# Binder substitutions at the surface of an ABC transporter ATP-binding protein

The target is an ABC transporter ATP-binding protein from Pseudomonadota, possibly a single domain of it.

Target sequence: MNAEIKPLQGFEKLKFGTQIDLVRESLGVAYKTFKRTSSAEMPCDFFESLGIFTYYKTTGVLEAIEFVSPARPFYGGVSLLEAGVDEIIKTLMEHDSDIEETNDGLTSYKLGIGIYAPDADENPNLPPESVIAFAKDYYD

Starting minibinder: SEEEIEEKYYRVAKRAYRLLKERGMSIFPAPPDPYAAAIRDGDDLYFIELTEEQIEEMLEMDDDELLEKIYEMMEEYKKEVEQ

In silico complex, binder last:
Amino acid sequence: MNAEIKPLQGFEKLKFGTQIDLVRESLGVAYKTFKRTSSAEMPCDFFESLGIFTYYKTTGVLEAIEFVSPARPFYGGVSLLEAGVDEIIKTLMEHDSDIEETNDGLTSYKLGIGIYAPDADENPNLPPESVIAFAKDYYD
Amino acid sequence: SEEEIEEKYYRVAKRAYRLLKERGMSIFPAPPDPYAAAIRDGDDLYFIELTEEQIEEMLEMDDDELLEKIYEMMEEYKKEVEQ
């Protein structure tokens, strides 16, 4: 699924704050449901054909979207699961001078974009393993 | 030593990532918890979270011990959520 990420908002088809039933209806494909813990009030869903995980606040509204293959998330004209991490860093830094780099990726809290790339230290030309887009209060 | 334990976590997580990938599985962070991860095996998804004590213990394990520990945590997750 092609997804142009709009910082802290989601993408056109899927906006943060949308209720879980409407998210499922909007995506319109099969999904599998998981709990983070046995006591979790809200599940997370995996839409395998799209490469999309959806995460919900306890109120039942969408708060984060995680992308894996075959999803195609974009930002700043760059495909975040196809471009090399070095190119992604340059693009994100054009819009956020305060990105947080870690040993396995990076997070832009301003843009609501996180990149998981455990192989980047050995080969910065490799694409990330996953990308997360999140709402402003996701880490609060 | 929060900074020190965070670096230890990344070392454990990277070893886990490589070992699981060799076996056709993937592992990703499960934010917002800093030491939580999701493991995917085909259609199955497992959520695990490491305590600081577990991070310290897992750093001392060889690859076979580490894999066995990870599988043990995956099984424990399934028992918990299926009840």
């Amino acid at each position: 699924m092609n997804a142009e990420i709009k910082p802290l908002q989601g993408f056109e088809k899927l906006k943060f704050g949308t209720q879980i039933d409407l998210v499922r209806e909007s995506l319109g494909v099969a999904y599998k449901t998981f709990k983070r813990t046995s006591s979790a009030e809200m599940p997370c869903d995996f839409f395998e054909s799209l490469g999309i995980f959806t995460y919900y606040k306890t109120t039942g509204v969408l708060e984060a979207i995680e992308f894996v293959s075959p999803a195609r998330p974009f930002y700043g004209g760059v495909s975040l699961l196809e471009a090399g991490v070095d190119e992604i860093i340059k693009t994100l830094m054009e819009h956020d001078s305060d990105i947080e780099e870690t040993n396995d990726g990076l997070t832009s809290y301003k843009l609501g974009i996180g990149i998981y790339a455990p192989d980047a230290d050995e080969n910065p030309n490799l694409p990330p393993e996953s990308v997360i887009a999140f709402a402003k209060d996701y880490y609060d | 030593s929060e900074e020190e334990i965070e670096e230890k976590y990344y070392r454990v997580a990277k070893r886990a990532y490589r070992l699981l990938k060799e076996r056709g599985m993937s592992i990703f962070p499960a934010p917002p918890d800093p030491y939580a991860a999701a493991i995917r095996d085909g259609d199955d998804l497992y959520f695990i979270e490491l305590t600081e004590e577990q991070i310290e213990e897992m750093l001392e394990m060889d690859d076979d011990e580490l894999l066995e520990k990870i599988y043990e945590m995956m099984e424990e997750y399934k028992k918990e959520v299926e009840q």

All structures and effects on binding described here are computational predictions, not measurements.

## Helix contacts and the loop at position 43

The first mutant of the binder is I27V+Y77M. I27 grazes target Y116, and Y77 hydrogen-bonds to the backbone of target K35. The pair is predicted to weaken binding, so the starting design remains the reference, the best design so far. V27 still grazes the target, while M77 makes no steady contact. Losing the tyrosine hydroxyl is a plausible cause, though neither substitution is tested alone.

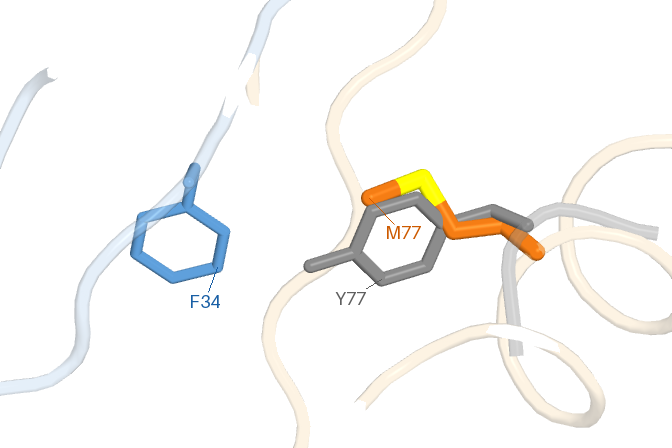
Y77M near target F34, with the old binder laid onto the new pose, the old side chain gray, the new one orange and the target blue. The close-ups each come from a single predicted structure, whose polar contacts are dashed; the text counts only contacts that most of the models share.

In Y17F+E80N, the original Y17 lies against target P118, D119 and E129 and hydrogen-bonds to both acids, while E80 brushes target S38. The mutant is predicted to be tolerated, without displacing the reference. F17 keeps the packing on P118 and E129, suggesting that the hydroxyl is dispensable. N80 remains peripheral.

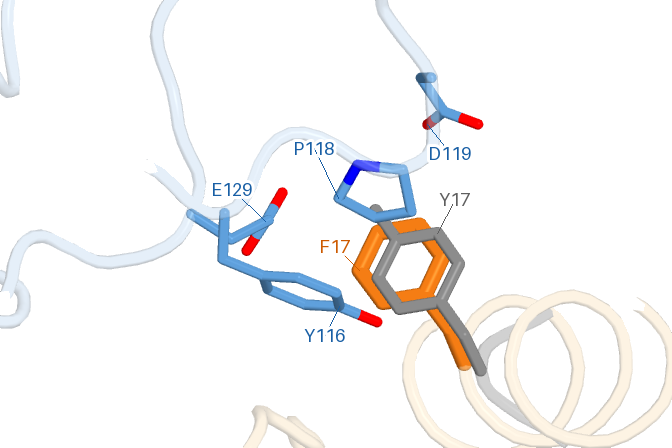
Y17F with target Y116, P118, D119 and E129.

D43E+D44N alters neighboring acids. D43 contacts target K32, including through a backbone hydrogen bond, but sits near the like charge of target E48. D44 forms a salt bridge with K32. Predicted affinity is essentially unchanged, and the reference stays. E43 preserves both the hydrogen bond and the charge conflict. N44 hardly reaches K32, so that salt bridge appears to contribute little.

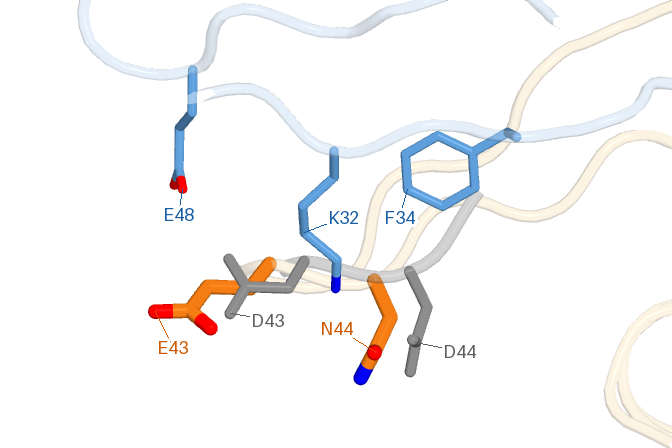
D43E+D44N with target K32, F34 and E48.

Y17N+R18H replaces the tyrosine beside target P118, D119 and E129, and an arginine paired with target E122. It ranks level with the reference and is not kept. N17 hydrogen-bonds to E129 and H18 to D119, so these new polar contacts may compensate for the lost ring and salt bridge.

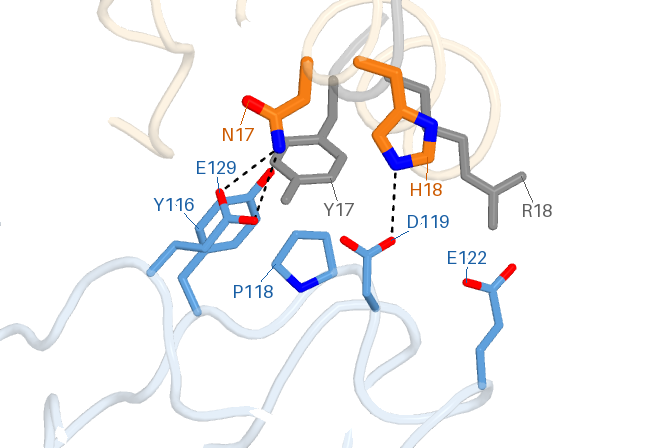
Y17N+R18H with target Y116, P118, D119, E122 and E129.

## The binder's strands and proline-rich loop

S26L+E49Y changes two strand residues that have no steady target contact. It is expected to enhance affinity and becomes the reference. L26 now packs against target E129, whereas Y49 has no consistent partner in this model. Leucine may help by covering the nonpolar stem of the glutamate, but the gain belongs to the pair.

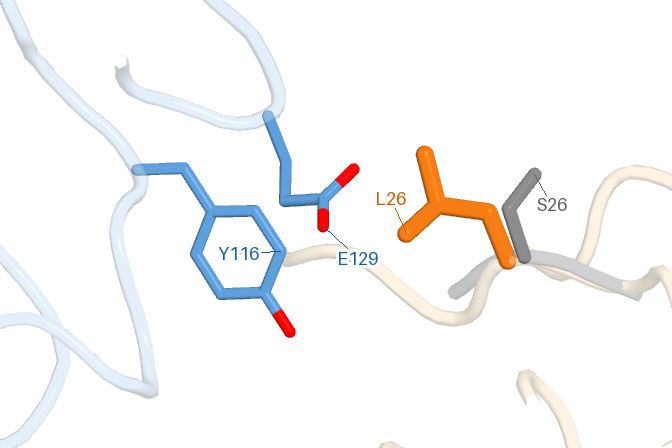
S26L with target Y116 and E129.

Next comes Y10M+Y17F+L26W+D44E. Y10 rests on target T102, N103 and D104, Y17 on target P118 and E129, and L26 on E129, while D44 pairs with target K32. This mutant is expected to be a weaker binder and is dropped. M10 retains only T102, F17 adds packing on target Y116, E44 keeps the salt bridge, and W26 scarcely meets E129. Since Y17F was tolerated earlier, a poorly fitting tryptophan or reduced packing at position 10 seems more likely to be responsible.

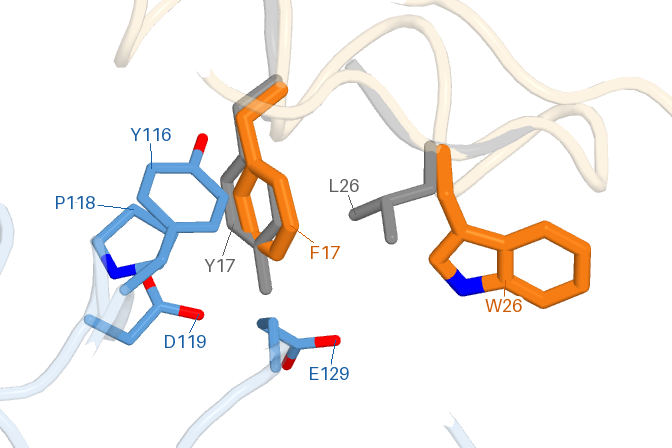
Y17F+L26W with target Y116, P118, D119 and E129.

In P31Y+F47Q, the outgoing proline packs on target Y138 and Y139, and its backbone hydrogen-bonds to target R36 and Y138. F47 lies against target K35, R36 and C44. The mutant ranks lower and is set aside. Y31 keeps the backbone bonds but exchanges Y139 for target I132, and Q47 touches target F34 and K35. The loop may miss proline's rigidity, or the strand its aromatic ring.

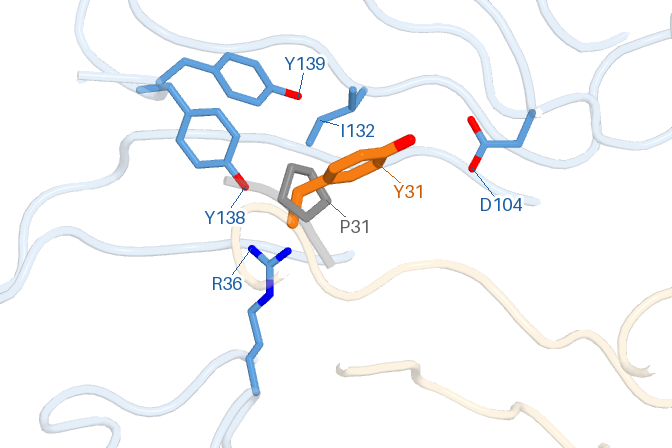
P31Y with target R36, D104, I132, Y138 and Y139.

P32D+E80Q replaces a proline resting on target Y138 and Y139, and the glutamate at the edge of target S38. It is predicted to be damaging and is not carried forward. Q80 stays marginal. D32 gains a salt bridge with target R36 but leaves the tyrosines, and backbone hydrogen bonds from binder A30 and P31 disappear. The new charge pair probably cannot repay the disturbance to the loop.

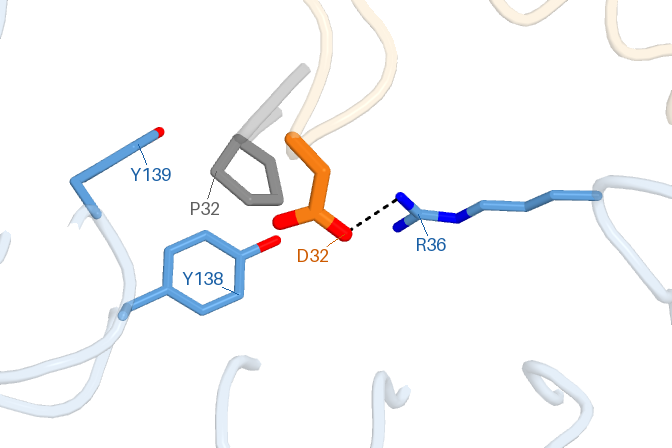
P32D with target R36, Y138 and Y139.

P29Q+P32T removes the prolines that pack on target Y116 and on target Y138 and Y139, respectively. Binding is predicted to weaken, leaving the reference unchanged. Both replacements keep that packing, and T32 hydrogen-bonds to target R36. However, backbone hydrogen bonds are lost from binder I27 to Y116, and from binder A30 and P31 to R36. This suggests that the prolines hold the main chain in position.

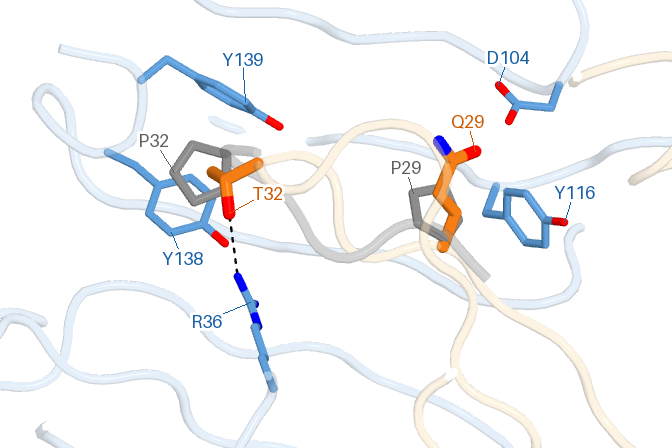
P29Q+P32T with target R36, D104, Y116, Y138 and Y139.

## The aromatic patch and the first helix

In D43P+L45A, D43 starts out salt-bridged to target K32 but close to target E48, and L45 packs on target F34 and F53. The combination is predicted to strengthen binding and becomes the new reference. P43 packs on both K32 and E48, and A45 still reaches both phenylalanines. Proline removes a charge conflict and may stiffen the loop, while alanine may allow a closer approach. Their contributions cannot be separated.

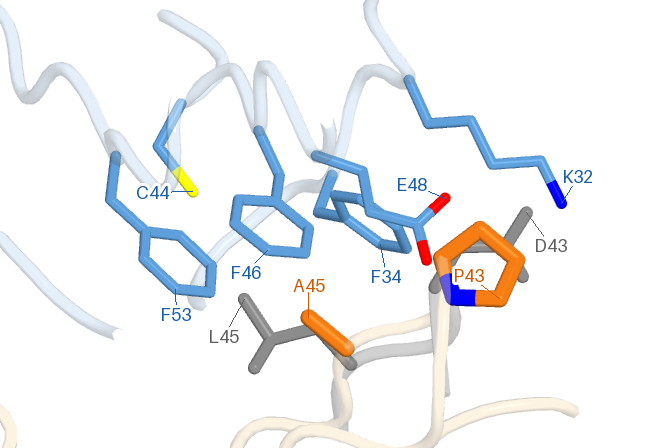
D43P+L45A with target K32, F34, C44, F46, E48 and F53.

Y10Q+K69R changes the tyrosine lying on target T102, N103 and D104, along with a lysine that has no steady target contact. No appreciable change in affinity is expected, and the reference holds. Q10 only skims those residues and R69 finds no partner, so the ring's packing seems unnecessary.

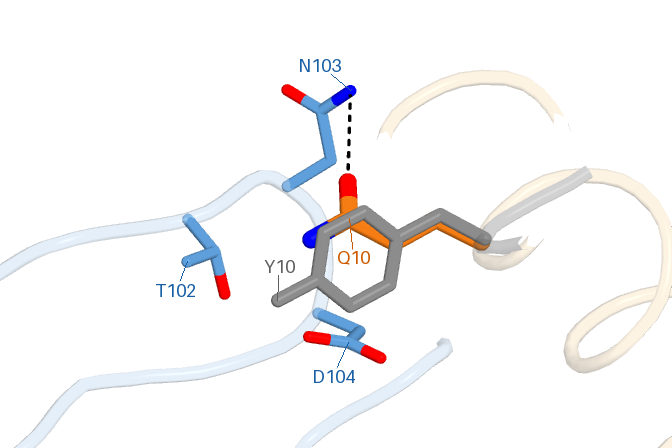
Y10Q with target T102, N103 and D104.

A45K+E80R alters the alanine facing target F34 and F53 and the glutamate grazing target S38. It is expected to reduce affinity sharply and is discarded. K45 still touches both rings, and adds a hydrogen bond to target Y55 and a salt bridge with target E66. R80 remains at the fringe. Burying a long, charged side chain among aromatics probably costs more than those bonds return, although the charge reversal at 80 could contribute.

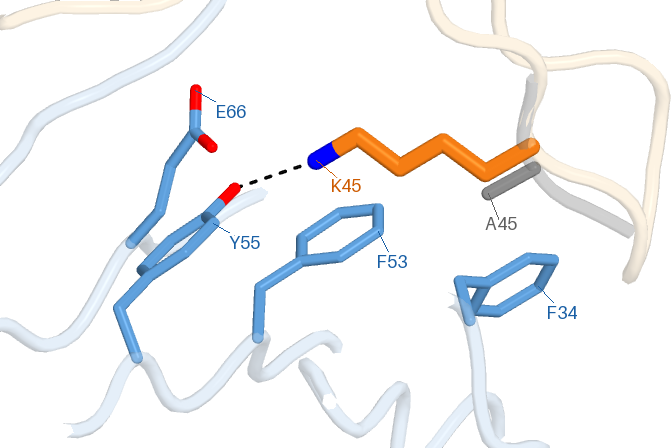
A45K with target F34, F53, Y55 and E66.

In Y10Q+A13M+Y17T+L59Y, Y10 begins on target T102, N103 and D104, and Y17 on target P118, D119 and E129. Neither A13 nor L59 contacts the target steadily. This mutant is expected to be a stronger binder and takes over as the reference. Q10 packs on D104, M13 makes a backbone hydrogen bond to target Y116, and T17 hydrogen-bonds to Y116 while packing on P118 and E129. Y59 has no steady contact. Binder K14 also gains packing on P118, so smaller residues at 10 and 17 may let the helix settle closer, though no single substitution can be credited.

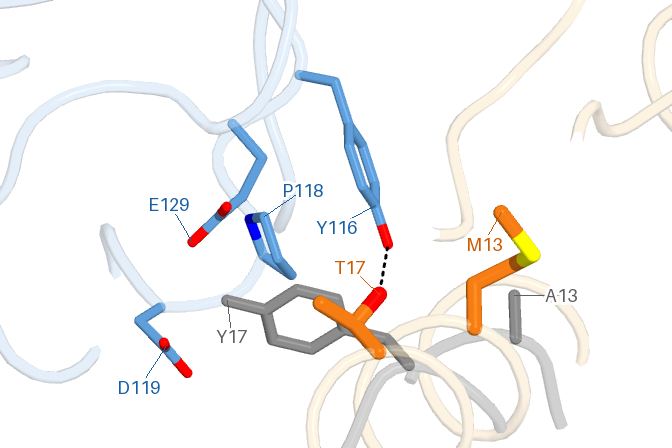
A13M+Y17T with target Y116, P118, D119 and E129.

## The center of the interface and its flanks

F28Y+R40Y changes a phenylalanine nestled among target F53, E66, V68, Y116 and S130, and an arginine that packs on target F46 and hydrogen-bonds to the backbone of target S69. The mutant ranks far lower and is not kept. Y28 loses F53 and E66 and picks up target E129, from which binder L26 comes away. Y40 packs on F53 instead of making the arginine's contacts. The pocket may lack room for a hydroxyl, and the lost S69 bond may add to the cost.

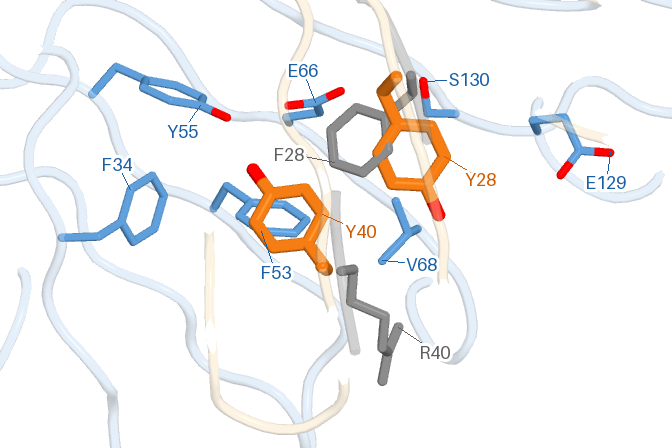
F28Y+R40Y with target F34, F53, Y55, E66, V68, E129 and S130.

F28I+P31E replaces the same pocket phenylalanine and the proline that lies on target I132, Y138 and Y139. It is predicted to weaken binding, so the reference stands. I28 no longer reaches target F53 or V68. E31 keeps its backbone bonds and hydrogen-bonds to Y139, but loses packing on I132 and Y138. Poorer nonpolar packing at either site could explain the result.

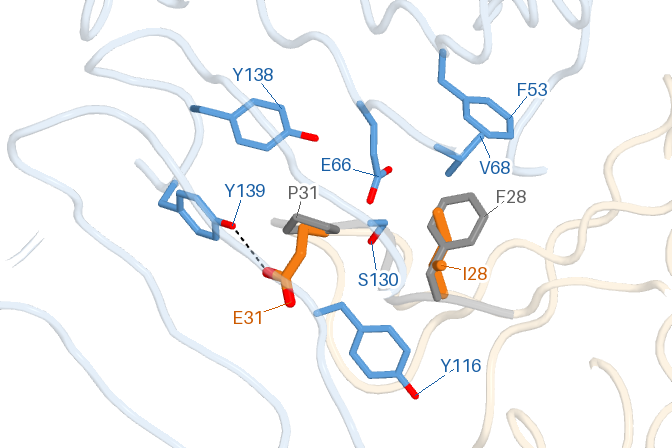
F28I+P31E with target F53, E66, V68, Y116, S130, Y138 and Y139.

K14H+P29Y+R40I+P43N spans the interface. K14 packs on target P118 and forms salt bridges with target D121 and E122. P29 rests on target Y116, R40 meets target F46 and S69, and P43 touches target E48. The mutant is predicted to be damaging and is dropped. H14 trades the salt bridges for a hydrogen bond to target D119. Y29 adds target D104, I40 loses S69 but gains target F53 and V68, and N43 adds target K32. These additions may not offset the loss of positive charge and proline rigidity.

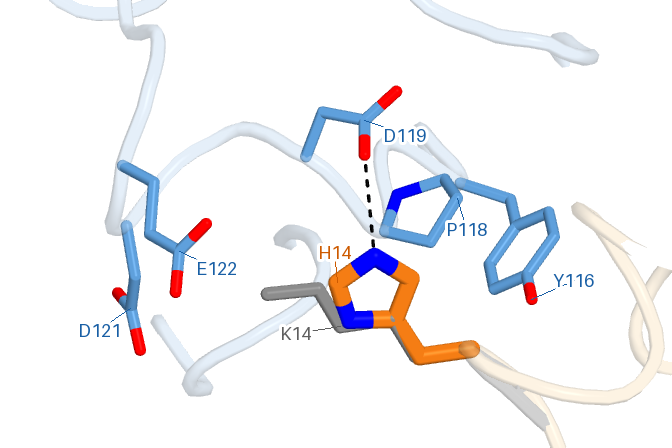
K14H with target Y116, P118, D119, D121 and E122.

## What the target asks of a binder

The best design carries Y10Q+A13M+Y17T+S26L+D43P+L45A+E49Y+L59Y. It ranks far above the start, and its interface is predicted with confidence.

Best design: SEEEIEEKYQRVMKRATRLLKERGMLIFPAPPDPYAAAIRDGPDAYFIYLTEEQIEEMYEMDDDELLEKIYEMMEEYKKEVEQ

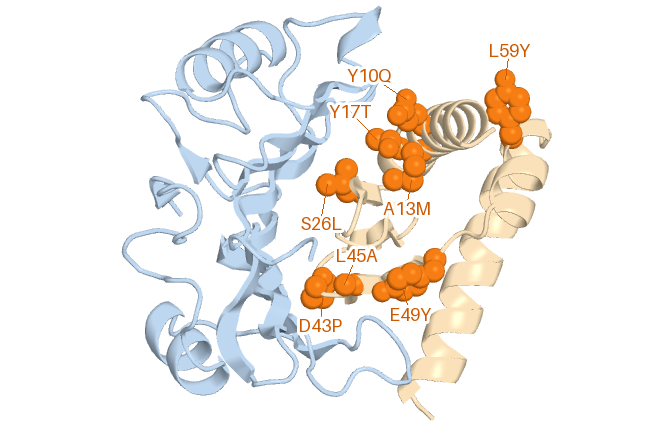
The final complex, with the target pale blue, the binder pale orange and side chains that differ from the start as orange spheres.

Because the substitutions come in groups, preferences at individual positions are inferences. The predictions favor a nonpolar center, with binder F28 in the pocket between target F53, V68 and Y116, L26 at its rim, and small A45 beside aromatic F47 against target F34 and F53. They favor prolines at binder positions 29, 31 and 32, which pack on target tyrosines and appear to position the backbone for hydrogen bonding to target R36.

Around this center, the favored design has positively charged K14 and K21 facing target D121, E122 and E129, M13 and compact T17 by target Y116, and uncharged P43 beside target E48. Binder R40, Y49 and Y77 hydrogen-bond to the target backbone, Y49 having found target R36 in this design. Binder positions 10 and 17 do not seem to need rings.

The predictions argue against lysine at 45, tyrosine or isoleucine at 28, and giving up the prolines around position 31, even when the replacement offers a new salt bridge or hydrogen bond.